# Nanobody design against a bacterial cyclophilin-like domain-containing protein

The target was a bacterial cyclophilin-like domain-containing protein, or possibly one domain of it.

Target sequence: MQVTIRTAGRSVAVILDDTAIARDFAAFLPLKLELSDYGKVEKIADLPRSLDVAAEAAGYSPATGDVAFYAPWGNLAIFLHEFRYSDGLVRLGRIDAGLDVLAAPGALTVTIEATSVASQTIKGSQT

Starting nanobody, numbered sequentially along the chain: QVQLQESGGGLVQAGGSLRLSCAASGNIFSKTKNGWYRQAPGKEREFVAAILKNGTLNYADSVKGRFTISRDNAKNTVYLQMNSLKPEDTAVYYCASDSGRYWGQGTQVTVSS

The predicted pose of the binder on its target:
Amino acid sequence: MQVTIRTAGRSVAVILDDTAIARDFAAFLPLKLELSDYGKVEKIADLPRSLDVAAEAAGYSPATGDVAFYAPWGNLAIFLHEFRYSDGLVRLGRIDAGLDVLAAPGALTVTIEATSVASQTIKGSQT
Amino acid sequence: QVQLQESGGGLVQAGGSLRLSCAASGNIFSKTKNGWYRQAPGKEREFVAAILKNGTLNYADSVKGRFTISRDNAKNTVYLQMNSLKPEDTAVYYCASDSGRYWGQGTQVTVSS
Repeated sequence: MQVTIRTAGRSVAVILDDTAIARDFAAFLPLKLELSDYGKVEKIADLPRSLDVAAEAAGYSPATGDVAFYAPWGNLAIFLHEFRYSDGLVRLGRIDAGLDVLAAPGALTVTIEATSVASQTIKGSQT
Repeated sequence: QVQLQESGGGLVQAGGSLRLSCAASGNIFSKTKNGWYRQAPGKEREFVAAILKNGTLNYADSVKGRFTISRDNAKNTVYLQMNSLKPEDTAVYYCASDSGRYWGQGTQVTVSS
């Protein structure tokens, strides 16, 4: 499944993993969020509710462009750089294009919405 | 500007209870997320519990059913009620705010057998 992050007339393409938690995230799109800096490594935003994490969520080491849920604080995390192992971090997907849109320091108001992409042929395509 | 002060730590027998408190300077608790972490000797810092902006409560599996987080917005205070304590709960407990941007100095909890 693919989602789009929009801010200031620019777009970021995200590919969600085929996982239960990523589907739970997708279930309450569209969202309007305030992304803010967390250190120099990531942007974070509160979610309106906690996602349903797997019982075996043990954490992982995020890579540049990962979109994740940080279960302890119930926030979305978007990694601008790789980071050390983080307990409680669960990957939702990754940025496919447009990571630069999010790189500027400071808070960003964004919308996140499902991208209209079908495996079946559809007349015309959307961006 | 934001200072977090933990209290309520100490020595307790296994099976006992403690109530930790975290007070903040300023008036931010009602508009942010609050939580508790702990760090045992020789281990990495571990999430314990959080209360989110919408009131959702999150707990580590190791403490579910024994620990309760709560918040008193009028007093700018967050609590951690710890029941049925085990030696494995021995750690320095840290109050945290705003997804872990602000941390207290920590309070020692020691559970003896």

All structures and effects on binding described here were computed rather than measured, and may be mistaken.

Step 1. The replacements p.Phe29Leu in CDR1 and p.Ser99Asn in CDR3 together gave a better predicted binder than the starting design. Binder position 29 had no lasting contact with the target before or after. The binder's Ser99 had rested against target Trp73 and made a backbone hydrogen bond to target Tyr38. Asn99 kept both contacts, added packing against target Tyr38 and Ile44, and hydrogen-bonded to target Asn75. The longer amide side chain probably explained the gain, although neither replacement was tested alone. Both were carried forward into the baseline, the best design so far.

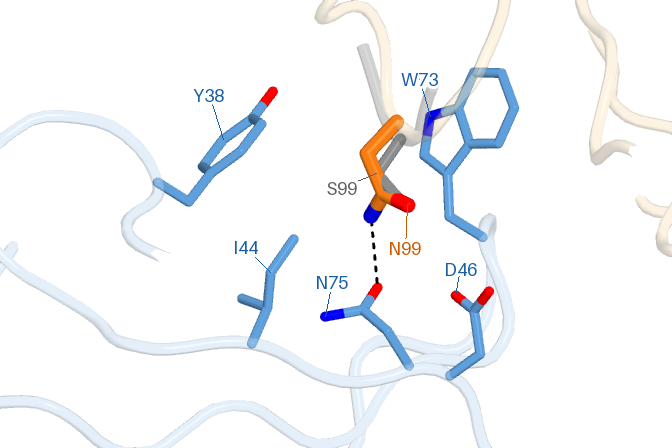
Close-up of p.Ser99Asn, with the old side chain in gray, the new one in orange, and target Tyr38, Ile44, Asp46, Trp73 and Asn75 in blue. These views use one predicted model apiece and draw its polar contacts as dashes; the text follows the consensus of the predictions, so the two can differ.

Step 2. With p.Leu52Phe in CDR2, predicted affinity was far lower. The binder's Leu52 had lain against target Trp73, whereas the variant could not be placed reliably on the target. A larger, more rigid ring may have fitted poorly among the surrounding side chains of this design, despite being hydrophobic like leucine. The baseline was kept.

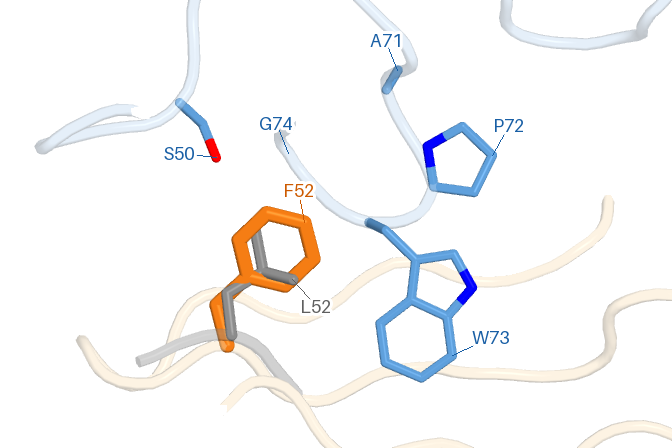
The replacement p.Leu52Phe beside target Ser50, Ala71, Pro72, Trp73 and Gly74.

Step 3. A variant combining p.Ile28Thr, p.Lys33Asn and p.Leu52Phe outperformed the baseline in silico. Binder position 28 made no persistent contact in either form. In CDR1, Lys33 had formed a salt bridge with target Asp46, hydrogen-bonded to the backbone of target Trp73, and packed against both. Asn33 instead hydrogen-bonded to Asp46 while still touching Trp73, and the binder's Phe52 covered target Trp73 and Gly74. Elsewhere, binder Asn99 gained a backbone hydrogen bond to Trp73 and lost its packing against target Tyr38, while binder Tyr37 lost its hydrogen bond to Trp73. Since phenylalanine alone had been so costly, its companions presumably compensated, perhaps because the shorter Asn33 let the loops settle differently. All three replacements entered the baseline.

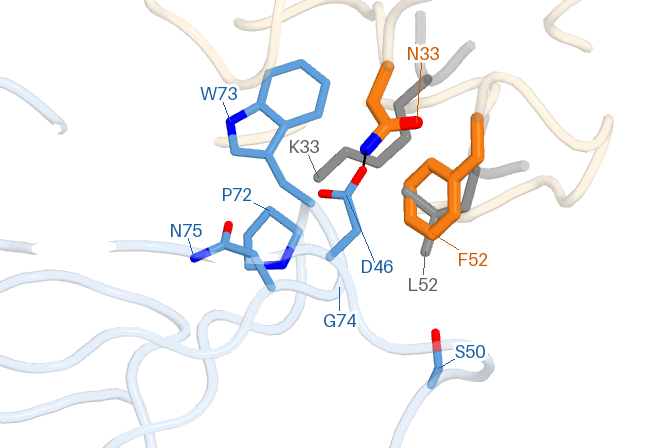
The replacements p.Lys33Asn and p.Leu52Phe with target residues including Asp46, Trp73 and Gly74.

Step 4. On its own, p.Asn33Thr produced a much poorer predicted binder. The binder's Asn33 had hydrogen-bonded to target Asp46 and leaned on target Trp73; with threonine, no dependable bound structure emerged. Threonine is also polar, but it is shorter and branches next to the backbone, so its hydroxyl may have fallen short of the carboxylate. Asparagine stayed.

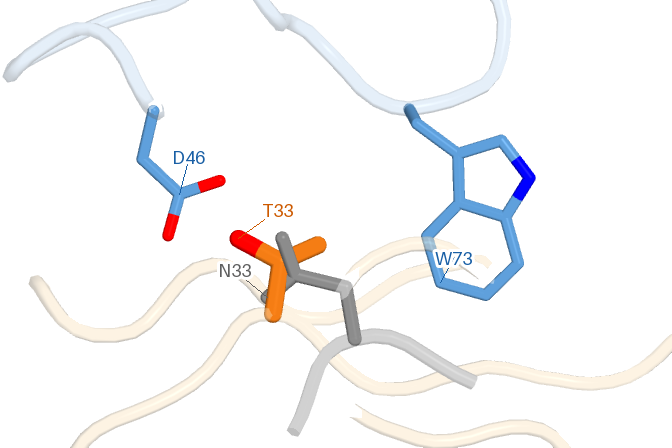
The replacement p.Asn33Thr near target Asp46 and Trp73.

Step 5. The neighbouring CDR1 replacement, p.Asn34Leu, underperformed by a wide margin in silico and was dropped. The binder's Asn34 had only grazed target Trp73, and the variant's binding mode was uncertain, so the contacts did not explain the loss. One possibility was that this residue helped shape the loop that presented Asn33.

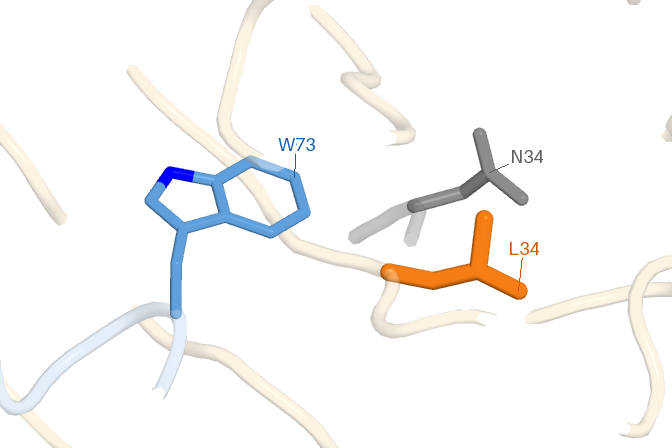
The replacement p.Asn34Leu shown with target Trp73.

Step 6. Predicted affinity fell steeply when p.Asn34Asp, p.Gly35Ser and p.Ala96Gln were made together. The binder's Asn34 and Gly35 had been in marginal contact with target Trp73, and its Ala96, in CDR3, had packed against that residue. The variant yielded no trustworthy complex. Serine and glutamine may have taken up room needed by the indole ring, or the new charge may have been unwelcome, but these effects could not be separated. None of the replacements was retained.

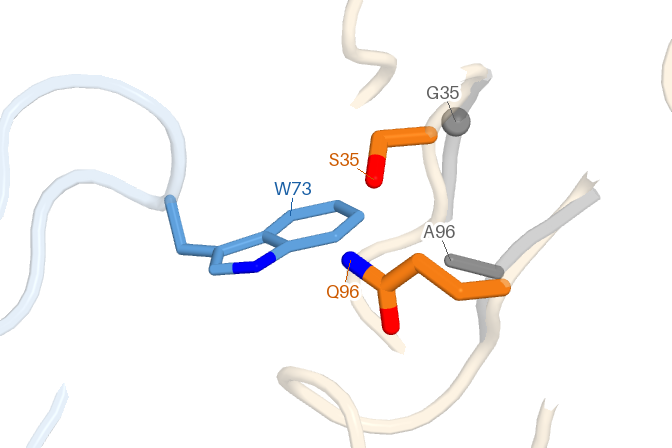
The replacements p.Ala96Gln and p.Gly35Ser around target Trp73.

Step 7. The combination of p.Asn33Tyr, p.Phe52Ile and p.Asn99Ser was a far poorer predicted binder, leaving the baseline unchanged. In that baseline, binder Asn33 and Asn99 both hydrogen-bonded to target Asp46, Asn99 also bonded to target Asn75, and binder Phe52 lay over target Trp73 and Gly74. No new contacts could be assigned with confidence. Exchanging one amide for a bulky ring and the other for a short hydroxyl plausibly dismantled the polar network, though the branched isoleucine may have contributed.

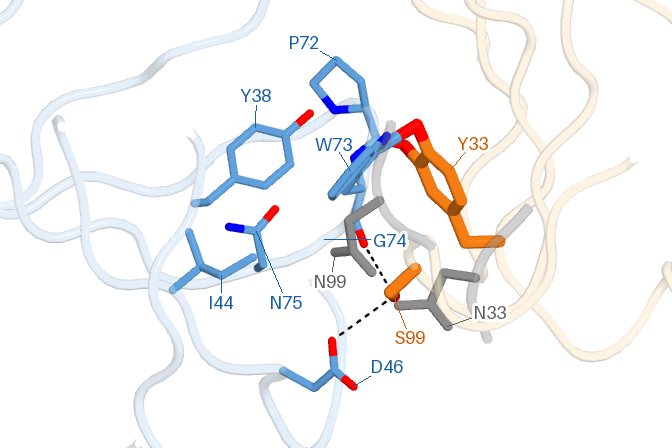
The replacements p.Asn99Ser and p.Asn33Tyr among target residues including Tyr38, Asp46, Trp73 and Asn75.

Step 8. Pairing p.Asn33Gln with p.Gly35Tyr lowered predicted affinity greatly. Binder Asn33 had bonded to target Asp46 and binder Gly35 had just brushed target Trp73, but the variant found no convincing position. Glutamine kept the amide while moving it one carbon farther out, which may have spoiled the hydrogen bond. Equally, tyrosine may have been too large for a site that had held no side chain. The pair was discarded.

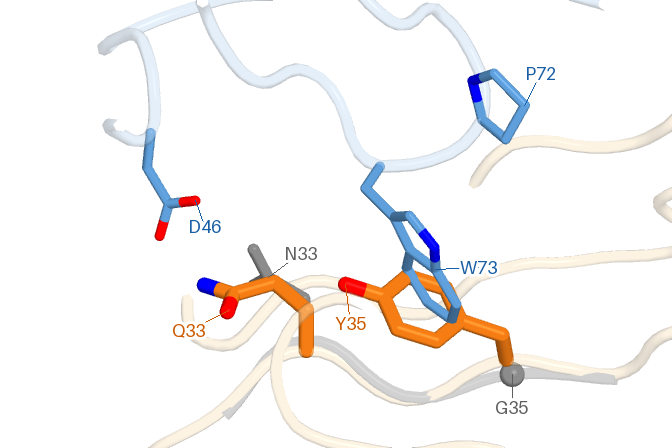
The replacements p.Gly35Tyr and p.Asn33Gln with target Asp46, Pro72 and Trp73.

Step 9. A design carrying p.Asn34Leu, p.Lys53Ala and p.Asn58Leu strongly underperformed in silico and was set aside. In the baseline's CDR2, Lys53 had formed a salt bridge with target Asp46, and Asn58 had hydrogen-bonded to the backbone of target Ala71 and Pro72. Nonpolar side chains could supply neither interaction, and the modelled complex was unreliable. However, p.Asn34Leu had already been very damaging alone, so this step did not establish the cost of either CDR2 replacement.

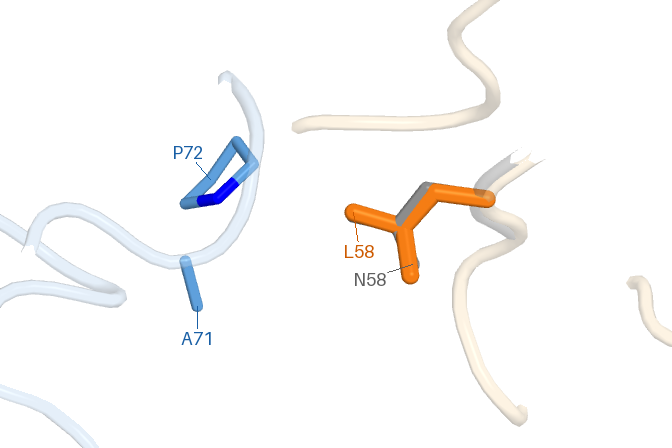
The replacement p.Asn58Leu next to target Ala71 and Pro72.

Step 10. Introducing p.Gly35Ala and p.Ala96Tyr made the nanobody a much poorer predicted binder. Both original residues had bordered target Trp73, the alanine closely and the glycine only faintly, and the variant had no well-defined docking arrangement. Their small size may have formed a hollow for the tryptophan that a tyrosine, or even an extra methyl group, would obstruct. The baseline stood.

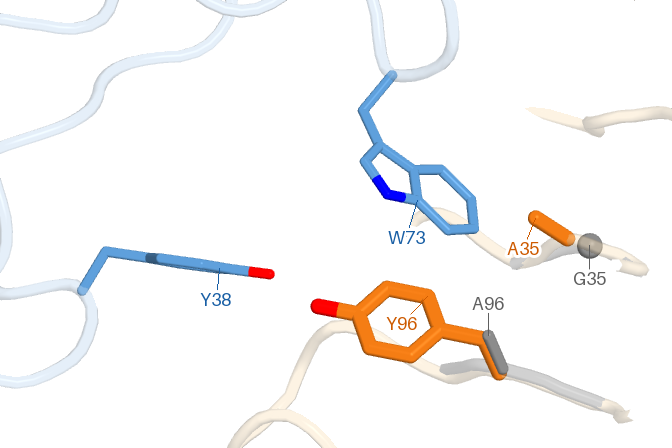
The replacements p.Ala96Tyr and p.Gly35Ala beside target Tyr38 and Trp73.

Step 11. With p.Ala50Asp in CDR2 and p.Gly100Tyr in CDR3, predicted affinity was far below the baseline's. The binder's Ala50 had packed against target Trp73, while its Gly100 had lightly touched target Tyr38 and Trp73. The variant's contacts remained unresolved. Burying a carboxylate against an indole is usually costly, and losing glycine may have restricted the shape of CDR3; either could have accounted for the result. Neither replacement was kept.

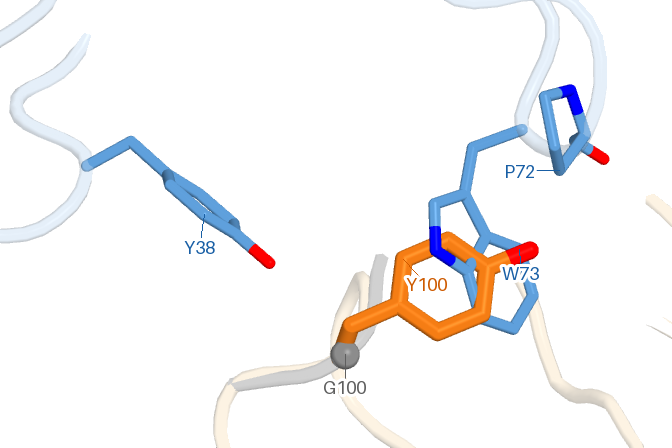
The replacement p.Gly100Tyr with target Tyr38, Pro72 and Trp73.

Step 12. The double replacement p.Gly35Ile and p.Gly100Ile underperformed severely in silico. Both binder glycines had sat at the fringe of target Trp73, and no credible complex was obtained with the isoleucines. Sparse contact evidently did not guarantee space for more hydrophobic bulk, and a branched side chain may also have strained the backbone at either site. Both glycines remained.

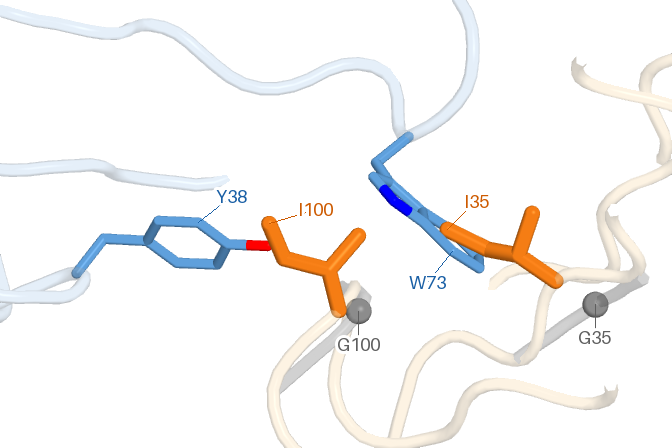
The replacements p.Gly100Ile and p.Gly35Ile near target Tyr38 and Trp73.

Step 13. The single replacement p.Asn58Ile sharply lowered predicted affinity and was not adopted. The binder's Asn58 had hydrogen-bonded to the backbone of target Ala71 and Pro72, which an isoleucine side chain cannot do, and the variant could not be positioned securely. Unlike step 9, this isolated position 58, suggesting that this stretch of target backbone needed a polar partner.

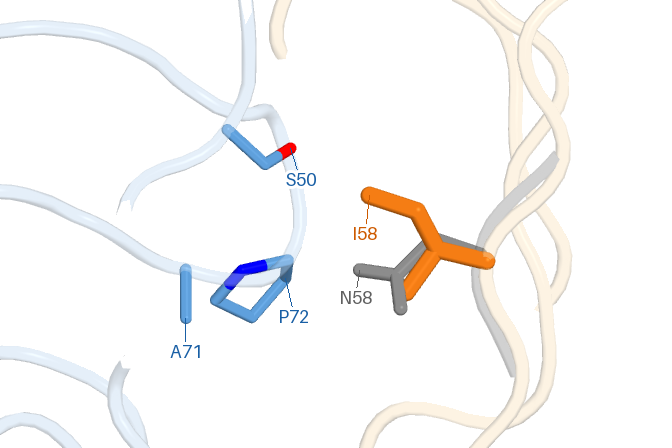
The replacement p.Asn58Ile alongside target Ser50, Ala71 and Pro72.

Step 14. A far poorer predicted binder resulted from p.Gly35Arg with p.Phe52Ser. Binder Phe52 had covered target Trp73 and Gly74, and binder Gly35 had scarcely reached Trp73; where the new side chains lay was unclear. Serine removed a hydrophobic surface while arginine put a long, charged chain into a probably tight space, and either may have disrupted the enclosure of the tryptophan. The baseline did not change.

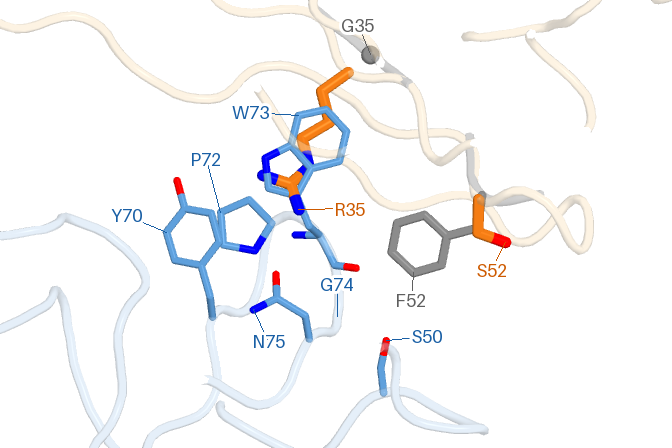
The replacements p.Gly35Arg and p.Phe52Ser with target residues including Tyr70, Trp73 and Gly74.

Step 15. The reversion p.Phe52Leu outperformed the baseline in silico and was carried forward. The binder's Leu52 packed against target Trp73 without the phenylalanine's contact to target Gly74, and binder Asn33 also stopped packing against Trp73. These lost contacts did not explain the gain, though leucine may simply have fitted with less strain. As in step 2, leucine was favored over phenylalanine, implying that the improvement in step 3 came from p.Lys33Asn, p.Ile28Thr or both.

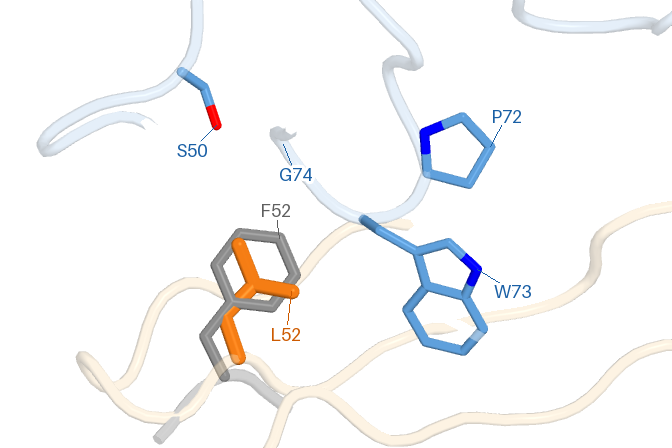
The replacement p.Phe52Leu beside target Ser50, Pro72, Trp73 and Gly74.

Step 16. Against this new baseline, p.Gly35Lys, p.Asn99Leu and p.Gly100Asp together gave much lower predicted affinity. The binder's Asn99 had combined backbone hydrogen bonds to target Tyr38 and Trp73, packing against target Ile44 and Trp73, and hydrogen bonds to target Asp46 and Asn75. The variant lacked a reliable bound arrangement. Leucine, although similar in size, could not replace the amide's bonds, and charges at the two glycine sites near Trp73 may have added to the loss. All three were rejected.

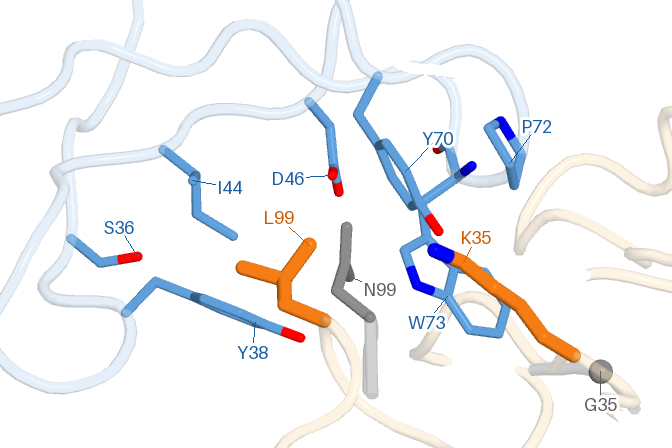
The replacements p.Asn99Leu and p.Gly35Lys among target residues including Tyr38, Ile44, Asp46 and Trp73.

Step 17. The adjacent replacements p.Asn99Trp and p.Gly100Val underperformed heavily in silico, so the baseline was retained. Binder Asn99 had bonded to target Asp46 and Asn75, while binder Gly100 had skimmed target Tyr38 and Trp73. No clear interface was modelled for the variant. Tryptophan was probably too large for the asparagine's niche, and valine may have stiffened the loop, but their shares of the loss were unknown.

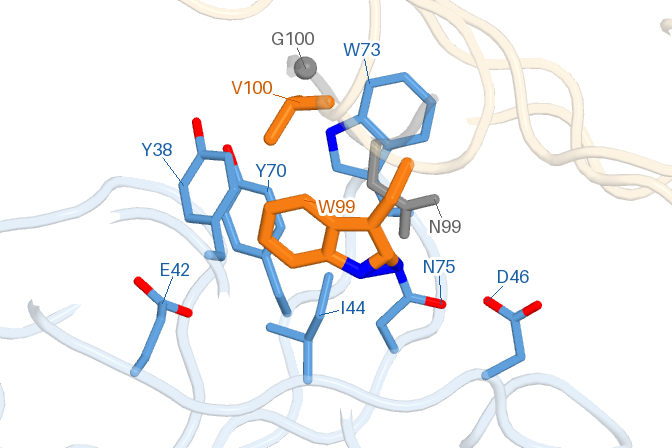
The replacements p.Asn99Trp and p.Gly100Val with target residues including Tyr38, Ile44, Asp46, Trp73 and Asn75.

The best design overall came from step 15 and was a far better predicted binder than the starting nanobody, with a confidently modelled interface. It carried p.Ile28Thr, p.Phe29Leu, p.Lys33Asn and p.Ser99Asn.

Final sequence: QVQLQESGGGLVQAGGSLRLSCAASGNTLSKTNNGWYRQAPGKEREFVAAILKNGTLNYADSVKGRFTISRDNAKNTVYLQMNSLKPEDTAVYYCASDNGRYWGQGTQVTVSS

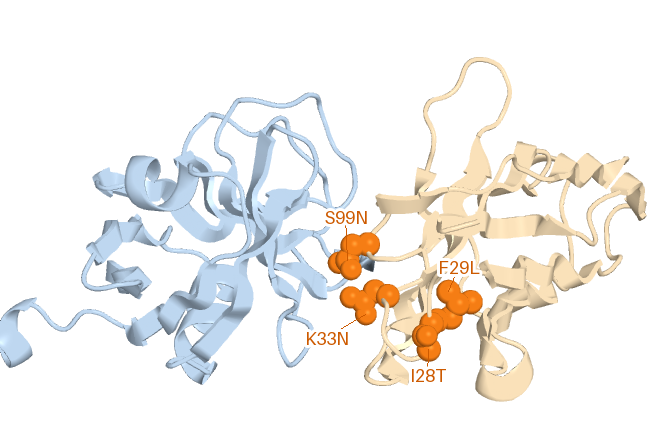
The whole final complex, with the target in pale blue, the binder in pale orange, and side chains that differ from the start as orange spheres.

The predictions favored a binder that enclosed target Trp73 without crowding it. On the binder, framework Tyr37, the small Ala50 and Ala96, and Leu52 lined that site, with leucine preferred to phenylalanine. Tyr37 also hydrogen-bonded to target Tyr70, and the binder's aromatic Phe47 rested on target Pro72.

Around this core, the predictions favored polar side chains of suitable reach. Asparagines at binder positions 33 and 99 and lysine at 53 converged on target Asp46, with Asn99 also engaging target Tyr38, Ile44, Trp73 and Asn75. Binder Asn58 held the backbone of target Ala71 and Pro72, while binder Arg101 bonded to target Ser36 and the Asp37 backbone and lay against target Tyr38.

The clearest things to avoid in the binder, each predicted to be harmful alone, were threonine at 33, leucine at 34, phenylalanine at 52 and isoleucine at 58. Every variant that enlarged binder Gly35, Ala50, Ala96 or Gly100 also had far lower predicted affinity. Those replacements always came in combination, so the case for keeping each position small was consistent but indirect.